User: The target is a DUF4326 domain-containing protein from Mycobacterium avium complex, possibly just one domain of it, and the binder is a nanobody.

Target: MPERIQRRRVKGFVMPVEAIYVGRPTIFGNPWKVKHGFEVDGPGLYFLGDGYHDADDIDTAHQFAADLYREWLEQGSNSRALACRRIDETAVDRDALDRRRRRILGQLPSLRGRDLACWCPPGLACHGDVLLELANQEVSIGGL

Starting nanobody: EVQLVESGGGLVQAGGSLRLSCVASGITDSSSQMAWYRQPPGNERDWVATILPGLPMYADSVKGRFTVSRDNAKNTLYLQMNSLEPEDTATYYCWDAKRDIWGQGTLVTVSS

The predicted pose of the binder on its target:
Amino acid sequence: MPERIQRRRVKGFVMPVEAIYVGRPTIFGNPWKVKHGFEVDGPGLYFLGDGYHDADDIDTAHQFAADLYREWLEQGSNSRALACRRIDETAVDRDALDRRRRRILGQLPSLRGRDLACWCPPGLACHGDVLLELANQEVSIGGL
Amino acid sequence: EVQLVESGGGLVQAGGSLRLSCVASGITDSSSQMAWYRQPPGNERDWVATILPGLPMYADSVKGRFTVSRDNAKNTLYLQMNSLEPEDTATYYCWDAKRDIWGQGTLVTVSS
């Protein structure tokens, strides 16, 4: 059963040889990240509301970041964070994000059956959970 | 204390080939996830290729032209670069995911 593993910088921690690290700087890293003060930061968030993406607590902030990651992988530029065309007036490169998205999706088979490592604590939602789920789904392409 | 050292960079004509090496000093772990990145002049560091146990991954821009491989006996990661283009000009860096360490880089210049 493949699992999400927390990578840690503590004495005695050894990342398992068969685990795949999916945090930064890998292509799998989440463009949306939780910052101190429960703020979620990343592309396109300025256009989602009043310019603040402060969650009520750390669990909510991490869930929001993971939800944005899933929506991005599933919907691309139609995802809620990226759908606003005014993003094109900023430094955010939606085409680069879509190219990276396609690279991640094309690499999901290489993650299948493998434990995935990231920095997030086990009790918090993480983009690694999204990748774990997507990589281990049954493929339904035959019903095109 | 633990270091990665890249070598094999240099000047090459478009269409040519180079092989980069990344030697890990003081480390005997032969199975960790490692990757190559490159930084073109005046640009940010960009992913090139990743080696995992049993399955390499490549950026679209290098797929079919570059091959990543590992010699576990020598603690060395390789990047074979064929059909080089001027756009491949960059400093190439080796990264070890397990230890989160980078090499110092080796410059590749591809002349037109």
């Amino acid at each position: 059963m493949p699992e999400r593993i927390q990578r840690r910088r503590v004495k005695g921690f050894v990342m398992p040889v068969e685990a795949i690290y999916v945090g930064r700087p890998t292509i799998f890293g989440n463009p949306w990240k939780v910052k101190h003060g429960f703020e979620v930061d990343g592309p396109g968030l300025y256009f989602l509301g009043d310019g603040y993406h402060d969650a009520d607590d750390i669990d909510t902030a991490h869930q929001f970041a993971a939800d944005l990651y899933r929506e991005w992988l599933e919907q691309g530029s139609n995802s809620r964070a990226l759908a606003c065309r005014r993003i094109d007036e900023t430094a955010v490169d939606r085409d680069a994000l879509d190219r990276r998205r396609r690279r991640i999706l094309g690499q999901l088979p290489s993650l299948r059956g493998r434990d995935l490592a990231c920095w997030c604590p086990p009790g918090l939602a993480c983009h690694g959970d999204v990748l774990l789920e997507l990589a281990n789904q049954e493929v339904s392409i035959g019903g095109l | 204390e633990v270091q990665l050292v890249e070598s094999g960079g240099g000047l090459v004509q478009a269409g040519g080939s180079l092989r980069l090496s990344c030697v890990a000093s003081g480390i005997t772990d032969s199975s960790s996830q490692m990757a190559w990145y490159r930084q073109p002049p005046g640009n940010e560091r960009d992913w090139v290729a990743t080696i995992l146990p049993g399955l390499p991954m490549y950026a679209d821009s290098v797929k079919g032209r570059f091959t990543v491989s590992r010699d576990n006996a020598k603690n060395t990661l390789y990047l074979q670069m064929n059909s080089l283009e001027p756009e491949d000009t960059a400093t190439y860096y080796c990264w070890d995911a397990k230890r989160d360490i980078w090499g110092q880089g080796t410059l590749v210049t591809v002349s037109s």

How does it sit?

Expert: The structures and outcomes here are all computed, and none has been measured. Numbering runs sequentially along each chain, not by an antibody scheme.

The binder's CDR3 meets target Arg7, Arg9 and a loop bearing Tyr21, Pro25 and Thr26. CDR1 touches target Val17 and Tyr21, while CDR2 lies against Ile20, Phe28 and the helical residues Gln107 and Ser110. Framework residues join in, with binder Tyr37 and Trp102 on target Pro25 and binder Trp47 on Ile27 and Arg103.

User: Binder Leu52 rests on target Ile20, Lys98 makes a backbone hydrogen bond to Arg7, and Asp100 forms a salt bridge with Arg9. Can you tell me whether L52R+K98Y+D100V damages the interface?

Expert: Yes, predicted binding suffers, and the mutant has no reliable placement. Removing an acid and adding a positive charge plausibly suits this arginine-rich surface poorly, but no single swap can be blamed.

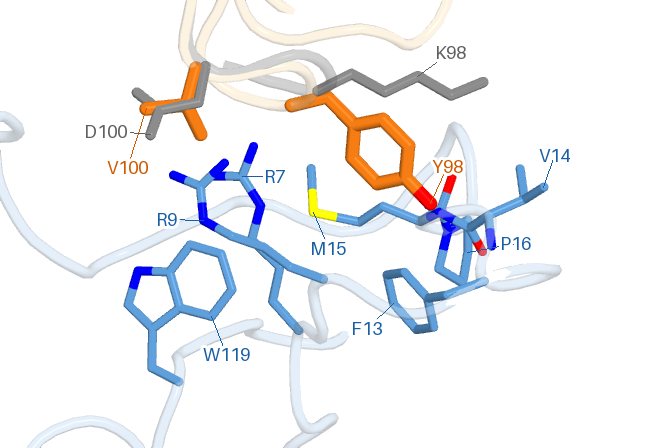
K98Y and D100V overlaid on the earlier pose near target Arg7, Arg9 and Trp119, with old side chains gray, new ones orange and target residues blue. Throughout, dashed lines are the polar contacts of just the one model drawn; the text counts only contacts that most of the models share.

User: Ala59 in CDR2 has no steady contact with the target. True or false: A59T would cost some binding.

Expert: False; it is predicted to gain binding and becomes the best design so far. Thr59 hydrogen-bonds to target Arg103, so a small polar side chain probably suits this spot.

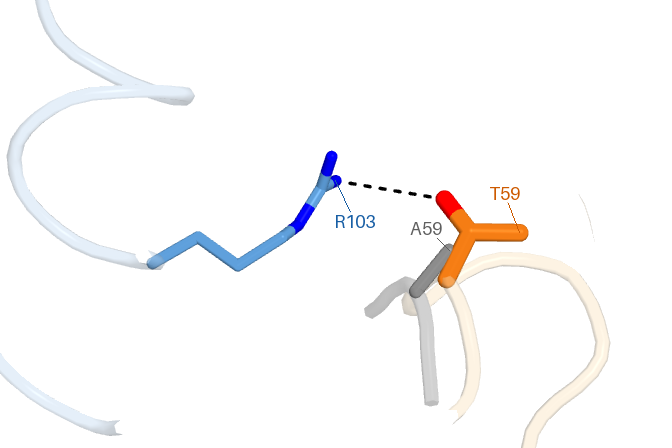
A59T beside target Arg103.

User: Pro53 in CDR2 only grazes target Arg114. Should I expect P53Y to boost binding?

Expert: No, expect a decline from the best design so far. The mutant finds no convincing pose. Proline may hold the loop in shape, or tyrosine may be too bulky here.

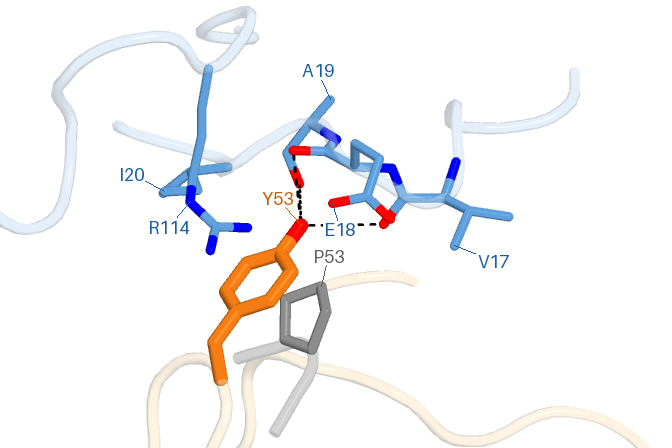
P53Y near target Val17, Ile20 and Arg114.

User: Gln33 in CDR1 lies against target Tyr21 and hydrogen-bonds to its backbone. What consequence does Q33A have?

Expert: Predicted binding becomes weaker, and the pose is uncertain. Alanine has neither the amide nor the reach of glutamine, so it presumably gives up both interactions.

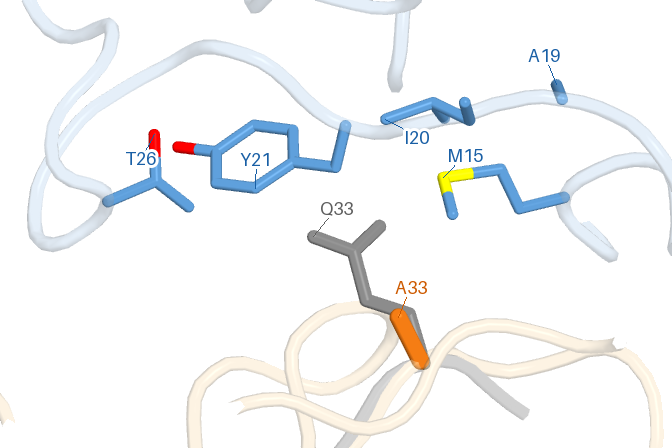
Q33A overlaid on the earlier pose near target Ile20, Tyr21 and Thr26.

User: Binder Leu52 now just brushes target Ile20, Asp96 has no steady partner, and Asp100 pairs with Arg9. Evaluate L52V+D96Q+D100E against the best design so far.

Expert: It probably outperforms that design, and all three swaps carry forward. Val52 nestles against Ile20, Glu100 keeps the salt bridge, and Gln96 has no steady partner either.

The pose also shifts. Binder Asp46 gains a salt bridge with target Arg103, while binder Pro53 and Leu55 engage Arg114 through a backbone hydrogen bond and packing, respectively. Binder Tyr37, Trp47 and Met57 lose their packing on target Pro25, Arg103 and Phe28. The new fit may explain the gain, but this mutant cannot credit any one swap.

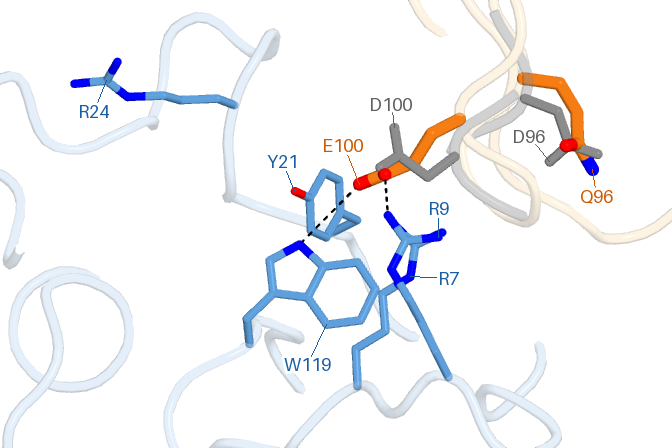
D100E and D96Q near target Arg7, Arg9 and Trp119.

User: Binder Pro53 touches target Val17 and makes a backbone hydrogen bond to Arg114, Tyr58 makes one to Gln107, and Glu100 pairs with Arg9. Does P53E+Y58Q+E100I damage the interface?

Expert: Yes, predicted binding suffers badly, with no dependable pose. Isoleucine cannot form the salt bridge, and the other swaps may disturb CDR2, though their shares cannot be separated.

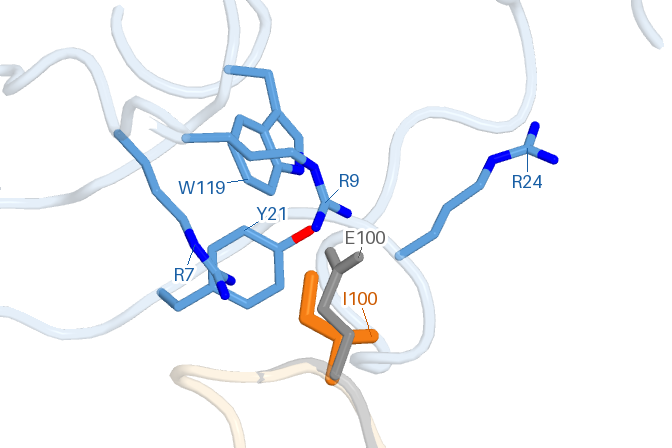
E100I overlaid on the earlier pose near target Arg7, Arg9 and Trp119.

User: Pro56 in CDR2 makes no lasting target contact. True or false: P56E would cost some binding.

Expert: False; predicted binding improves, making this the best design so far. Glu56 has no lasting contact either, but nearby Gly54 gains a backbone hydrogen bond to target Arg114. The effect may be indirect, through loop shape or overall charge.

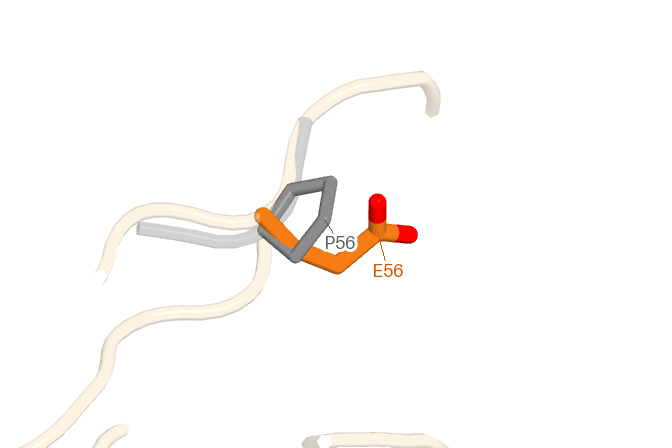
P56E, with no target residue close enough to be drawn.

User: Binder Val52 now lightly touches target Ala19, Ile20 and Arg114. Should I expect V52L to boost binding?

Expert: No, expect essentially no change, so valine stays. Binder Leu52 and Leu55 both settle against target Ile20. Either hydrophobic side chain seems to serve at position 52.

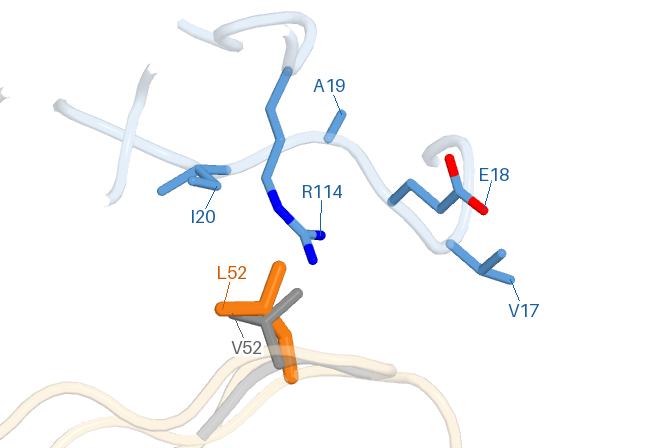
V52L near target Ala19, Ile20 and Arg114.

User: Glu100 in CDR3 forms the salt bridge with target Arg9. What consequence does E100F have?

Expert: Predicted binding becomes much weaker. Phe100 lies against target Arg7, Tyr21, Pro25 and Trp119, but the salt bridge is gone. Packing apparently cannot replace a negative charge beside these arginines.

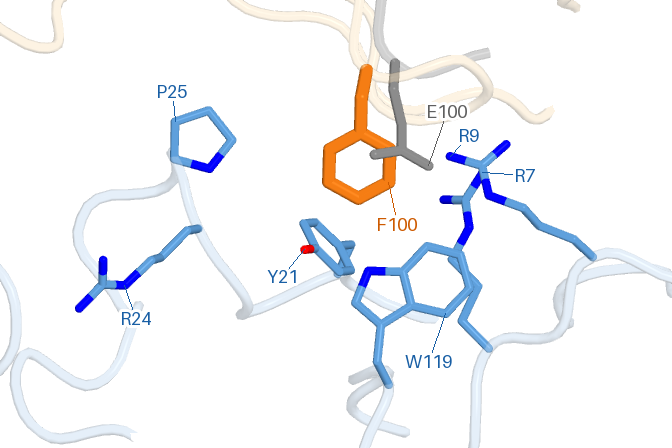
E100F among target Arg7, Arg9, Tyr21, Pro25 and Trp119.

User: Binder Thr59 hydrogen-bonds to target Arg103. Evaluate T59S against the best design so far.

Expert: It probably matches that design, and threonine stays. Ser59 only skims Arg103, and binder Ser31 loses its contact with target Val17. A small hydroxyl-bearing residue seems sufficient, even without a steady hydrogen bond.

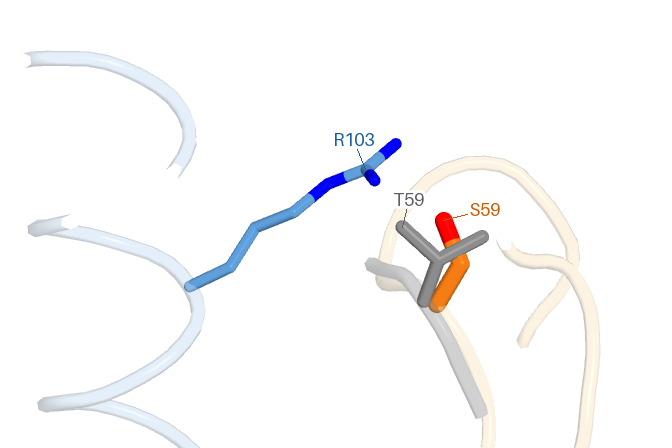
T59S beside target Arg103.

User: Leu55 in CDR2 rests on target Ser110 and Arg114. Can you tell me whether L55A damages the interface?

Expert: Yes, binding is predicted to suffer. Ala55 hardly reaches Arg114, and binder Gly54 loses its hydrogen bond there, although Val52 gains packing on target Ile20. Alanine is probably too short to cover the surface that leucine does.

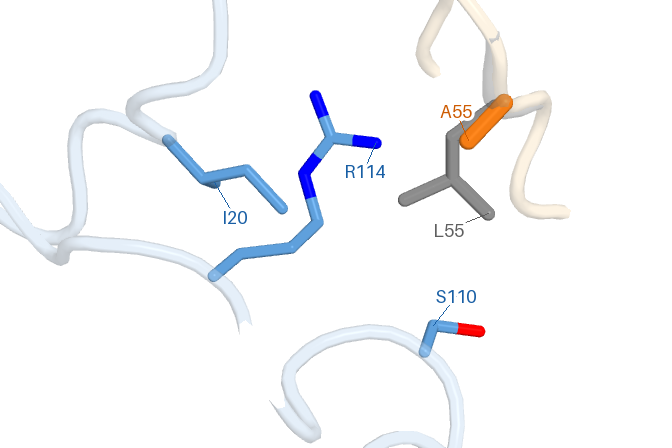
L55A near target Ile20, Ser110 and Arg114.

User: Binder Gly54 makes a backbone hydrogen bond to target Arg114. True or false: G54Q would cost some binding.

Expert: True, some predicted binding is lost. Gln54 makes only glancing contact with target Glu18 and Arg114, without the hydrogen bond. This turn may need a backbone shape that glycine adopts most easily.

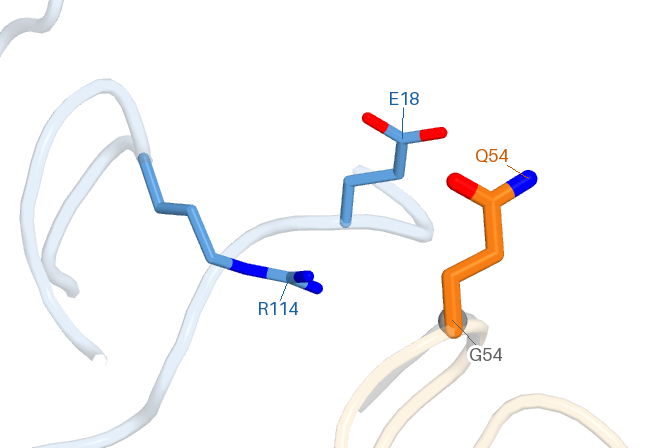
G54Q near target Glu18 and Arg114.

User: Back to binder Glu100, which pairs with target Arg9. Should I expect E100K to boost binding?

Expert: No, expect a steep decline, with no trustworthy pose. Lysine puts a positive charge where Arg7 and Arg9 would likely repel it. As with phenylalanine, the result suggests this position needs an acid.

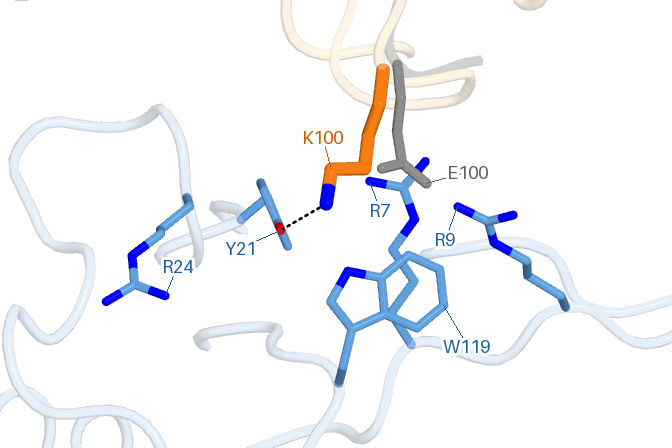
E100K near target Arg7, Arg9 and Trp119.

User: Binder Val52 sits loosely against target Ala19, Ile20 and Arg114. What consequence does V52T have?

Expert: Predicted binding becomes weaker. Thr52 keeps those light contacts and brushes Val17, while binder Leu55 and Met57 gain packing on target Ile20 and Phe28. The contacts don't explain the drop. Since leucine is tolerated, a hydroxyl may be unwelcome beside hydrophobic Ile20.

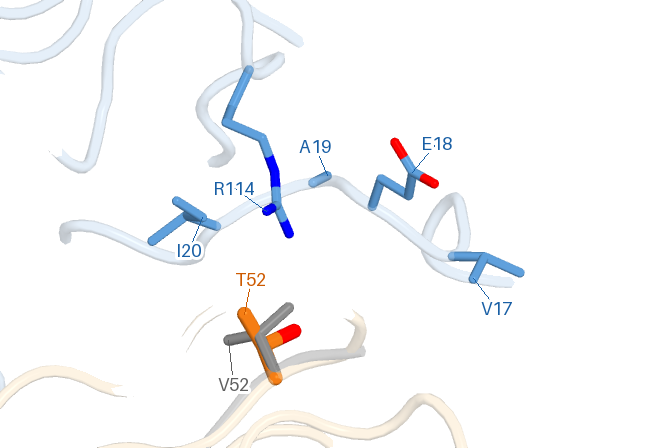
V52T near target Val17, Ala19, Ile20 and Arg114.

User: Binder Leu55 covers target Ser110 and Arg114. Evaluate L55I against the best design so far.

Expert: The two are predicted to be about level, so leucine stays. Ile55 keeps both contacts, probably because it is similar in size and equally nonpolar. Binder Val52 and Met57 gain packing on target Ile20 and Gln107, while Gly54 loses its hydrogen bond, which therefore seems dispensable.

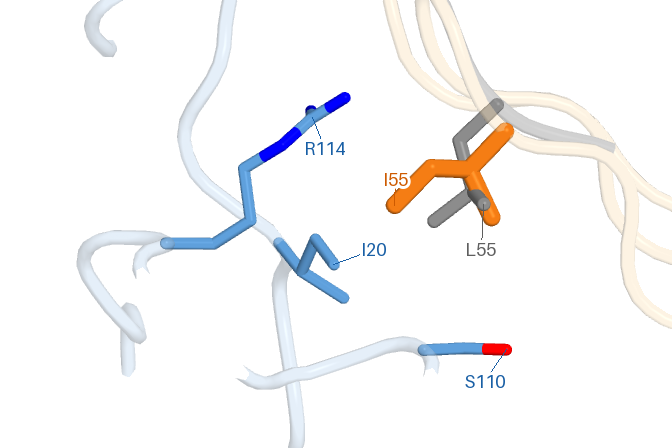
L55I near target Ile20, Ser110 and Arg114.

User: Gln96 in CDR3 has no steady target partner. Does Q96D damage the interface?

Expert: No, it is predicted to benefit binding, and this return to the starting residue gives the best design so far. Asp96 also lacks a steady partner. Binder Val52 gains packing on target Ile20, and Ser31 loses its contact with Val17. Those changes offer no clear explanation, though extra negative charge may suit the target's arginines.

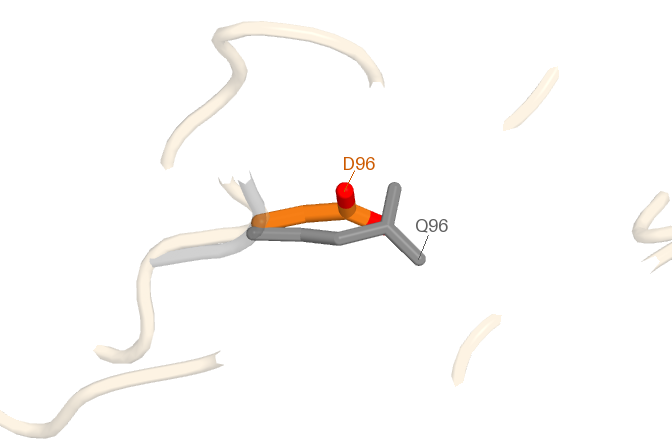
Q96D, with no target residue near enough to be drawn.

User: Binder Leu55 still lies on target Ser110 and Arg114. True or false: L55Y would cost some binding.

Expert: True, predicted binding falls sharply. Tyr55 keeps the Ser110 contact but loses Arg114, while binder Met57 gains packing on target Gln107. Taken with alanine and isoleucine, this suggests a site that fits a medium aliphatic side chain and accommodates a large ring poorly.

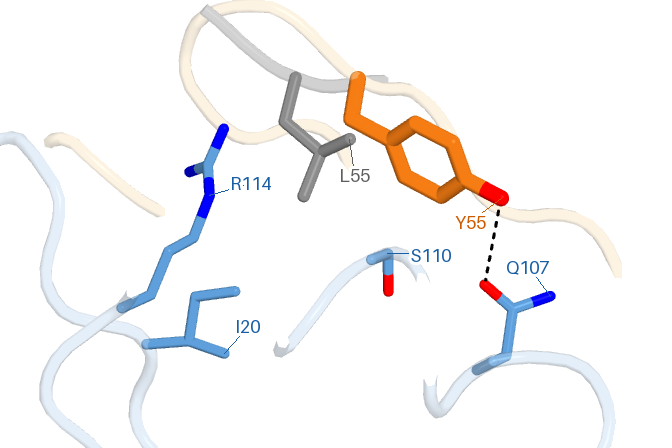
L55Y near target Ile20, Gln107, Ser110 and Arg114.

User: Which design comes out best overall?

Expert: The one carrying L52V+P56E+A59T+D100E. It is predicted to bind far better than the start, and its interface is modelled with confidence.

Final nanobody: EVQLVESGGGLVQAGGSLRLSCVASGITDSSSQMAWYRQPPGNERDWVATIVPGLEMYTDSVKGRFTVSRDNAKNTLYLQMNSLEPEDTATYYCWDAKREIWGQGTLVTVSS

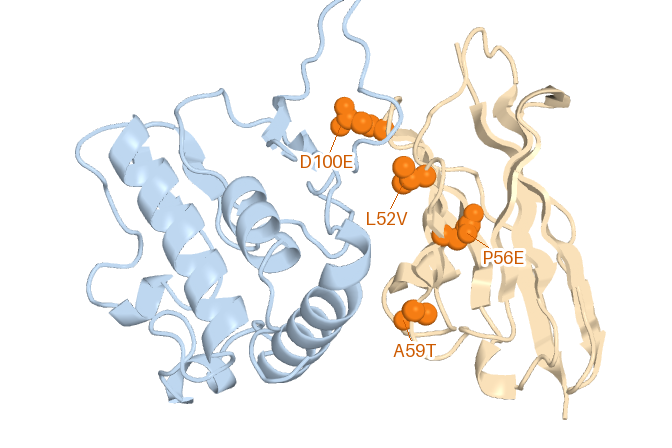
The whole final complex, with the target pale blue, the binder pale orange and side chains that differ from the start as orange spheres.

User: What does this target want from a binder?

Expert: The predictions favor acids facing its arginines. Binder Glu100 ends up forming salt bridges with target Arg7 and Arg9, and binder Asp46 pairs with Arg103. Acids at binder positions 56 and 96 are also favored, despite making no steady contact.

In CDR2, they favor valine or leucine at 52 against target Ile20, and leucine or isoleucine at 55 against Ser110 and Arg114. Pro53 and Gly54 are best kept, with threonine or serine at 59, although Thr59 has no steady contact in the final model.

Binder Gln33 is worth keeping for its hold on target Tyr21. Binder Tyr37, Trp47, Trp95 and Trp102 also line the target stretch from Tyr21 to Ile27, but no mutant probes them.

The predictions argue against a positive or hydrophobic residue at binder position 100, alanine at 33, threonine at 52, tyrosine at 53, glutamine at 54, and a tiny or bulky aromatic side chain at 55.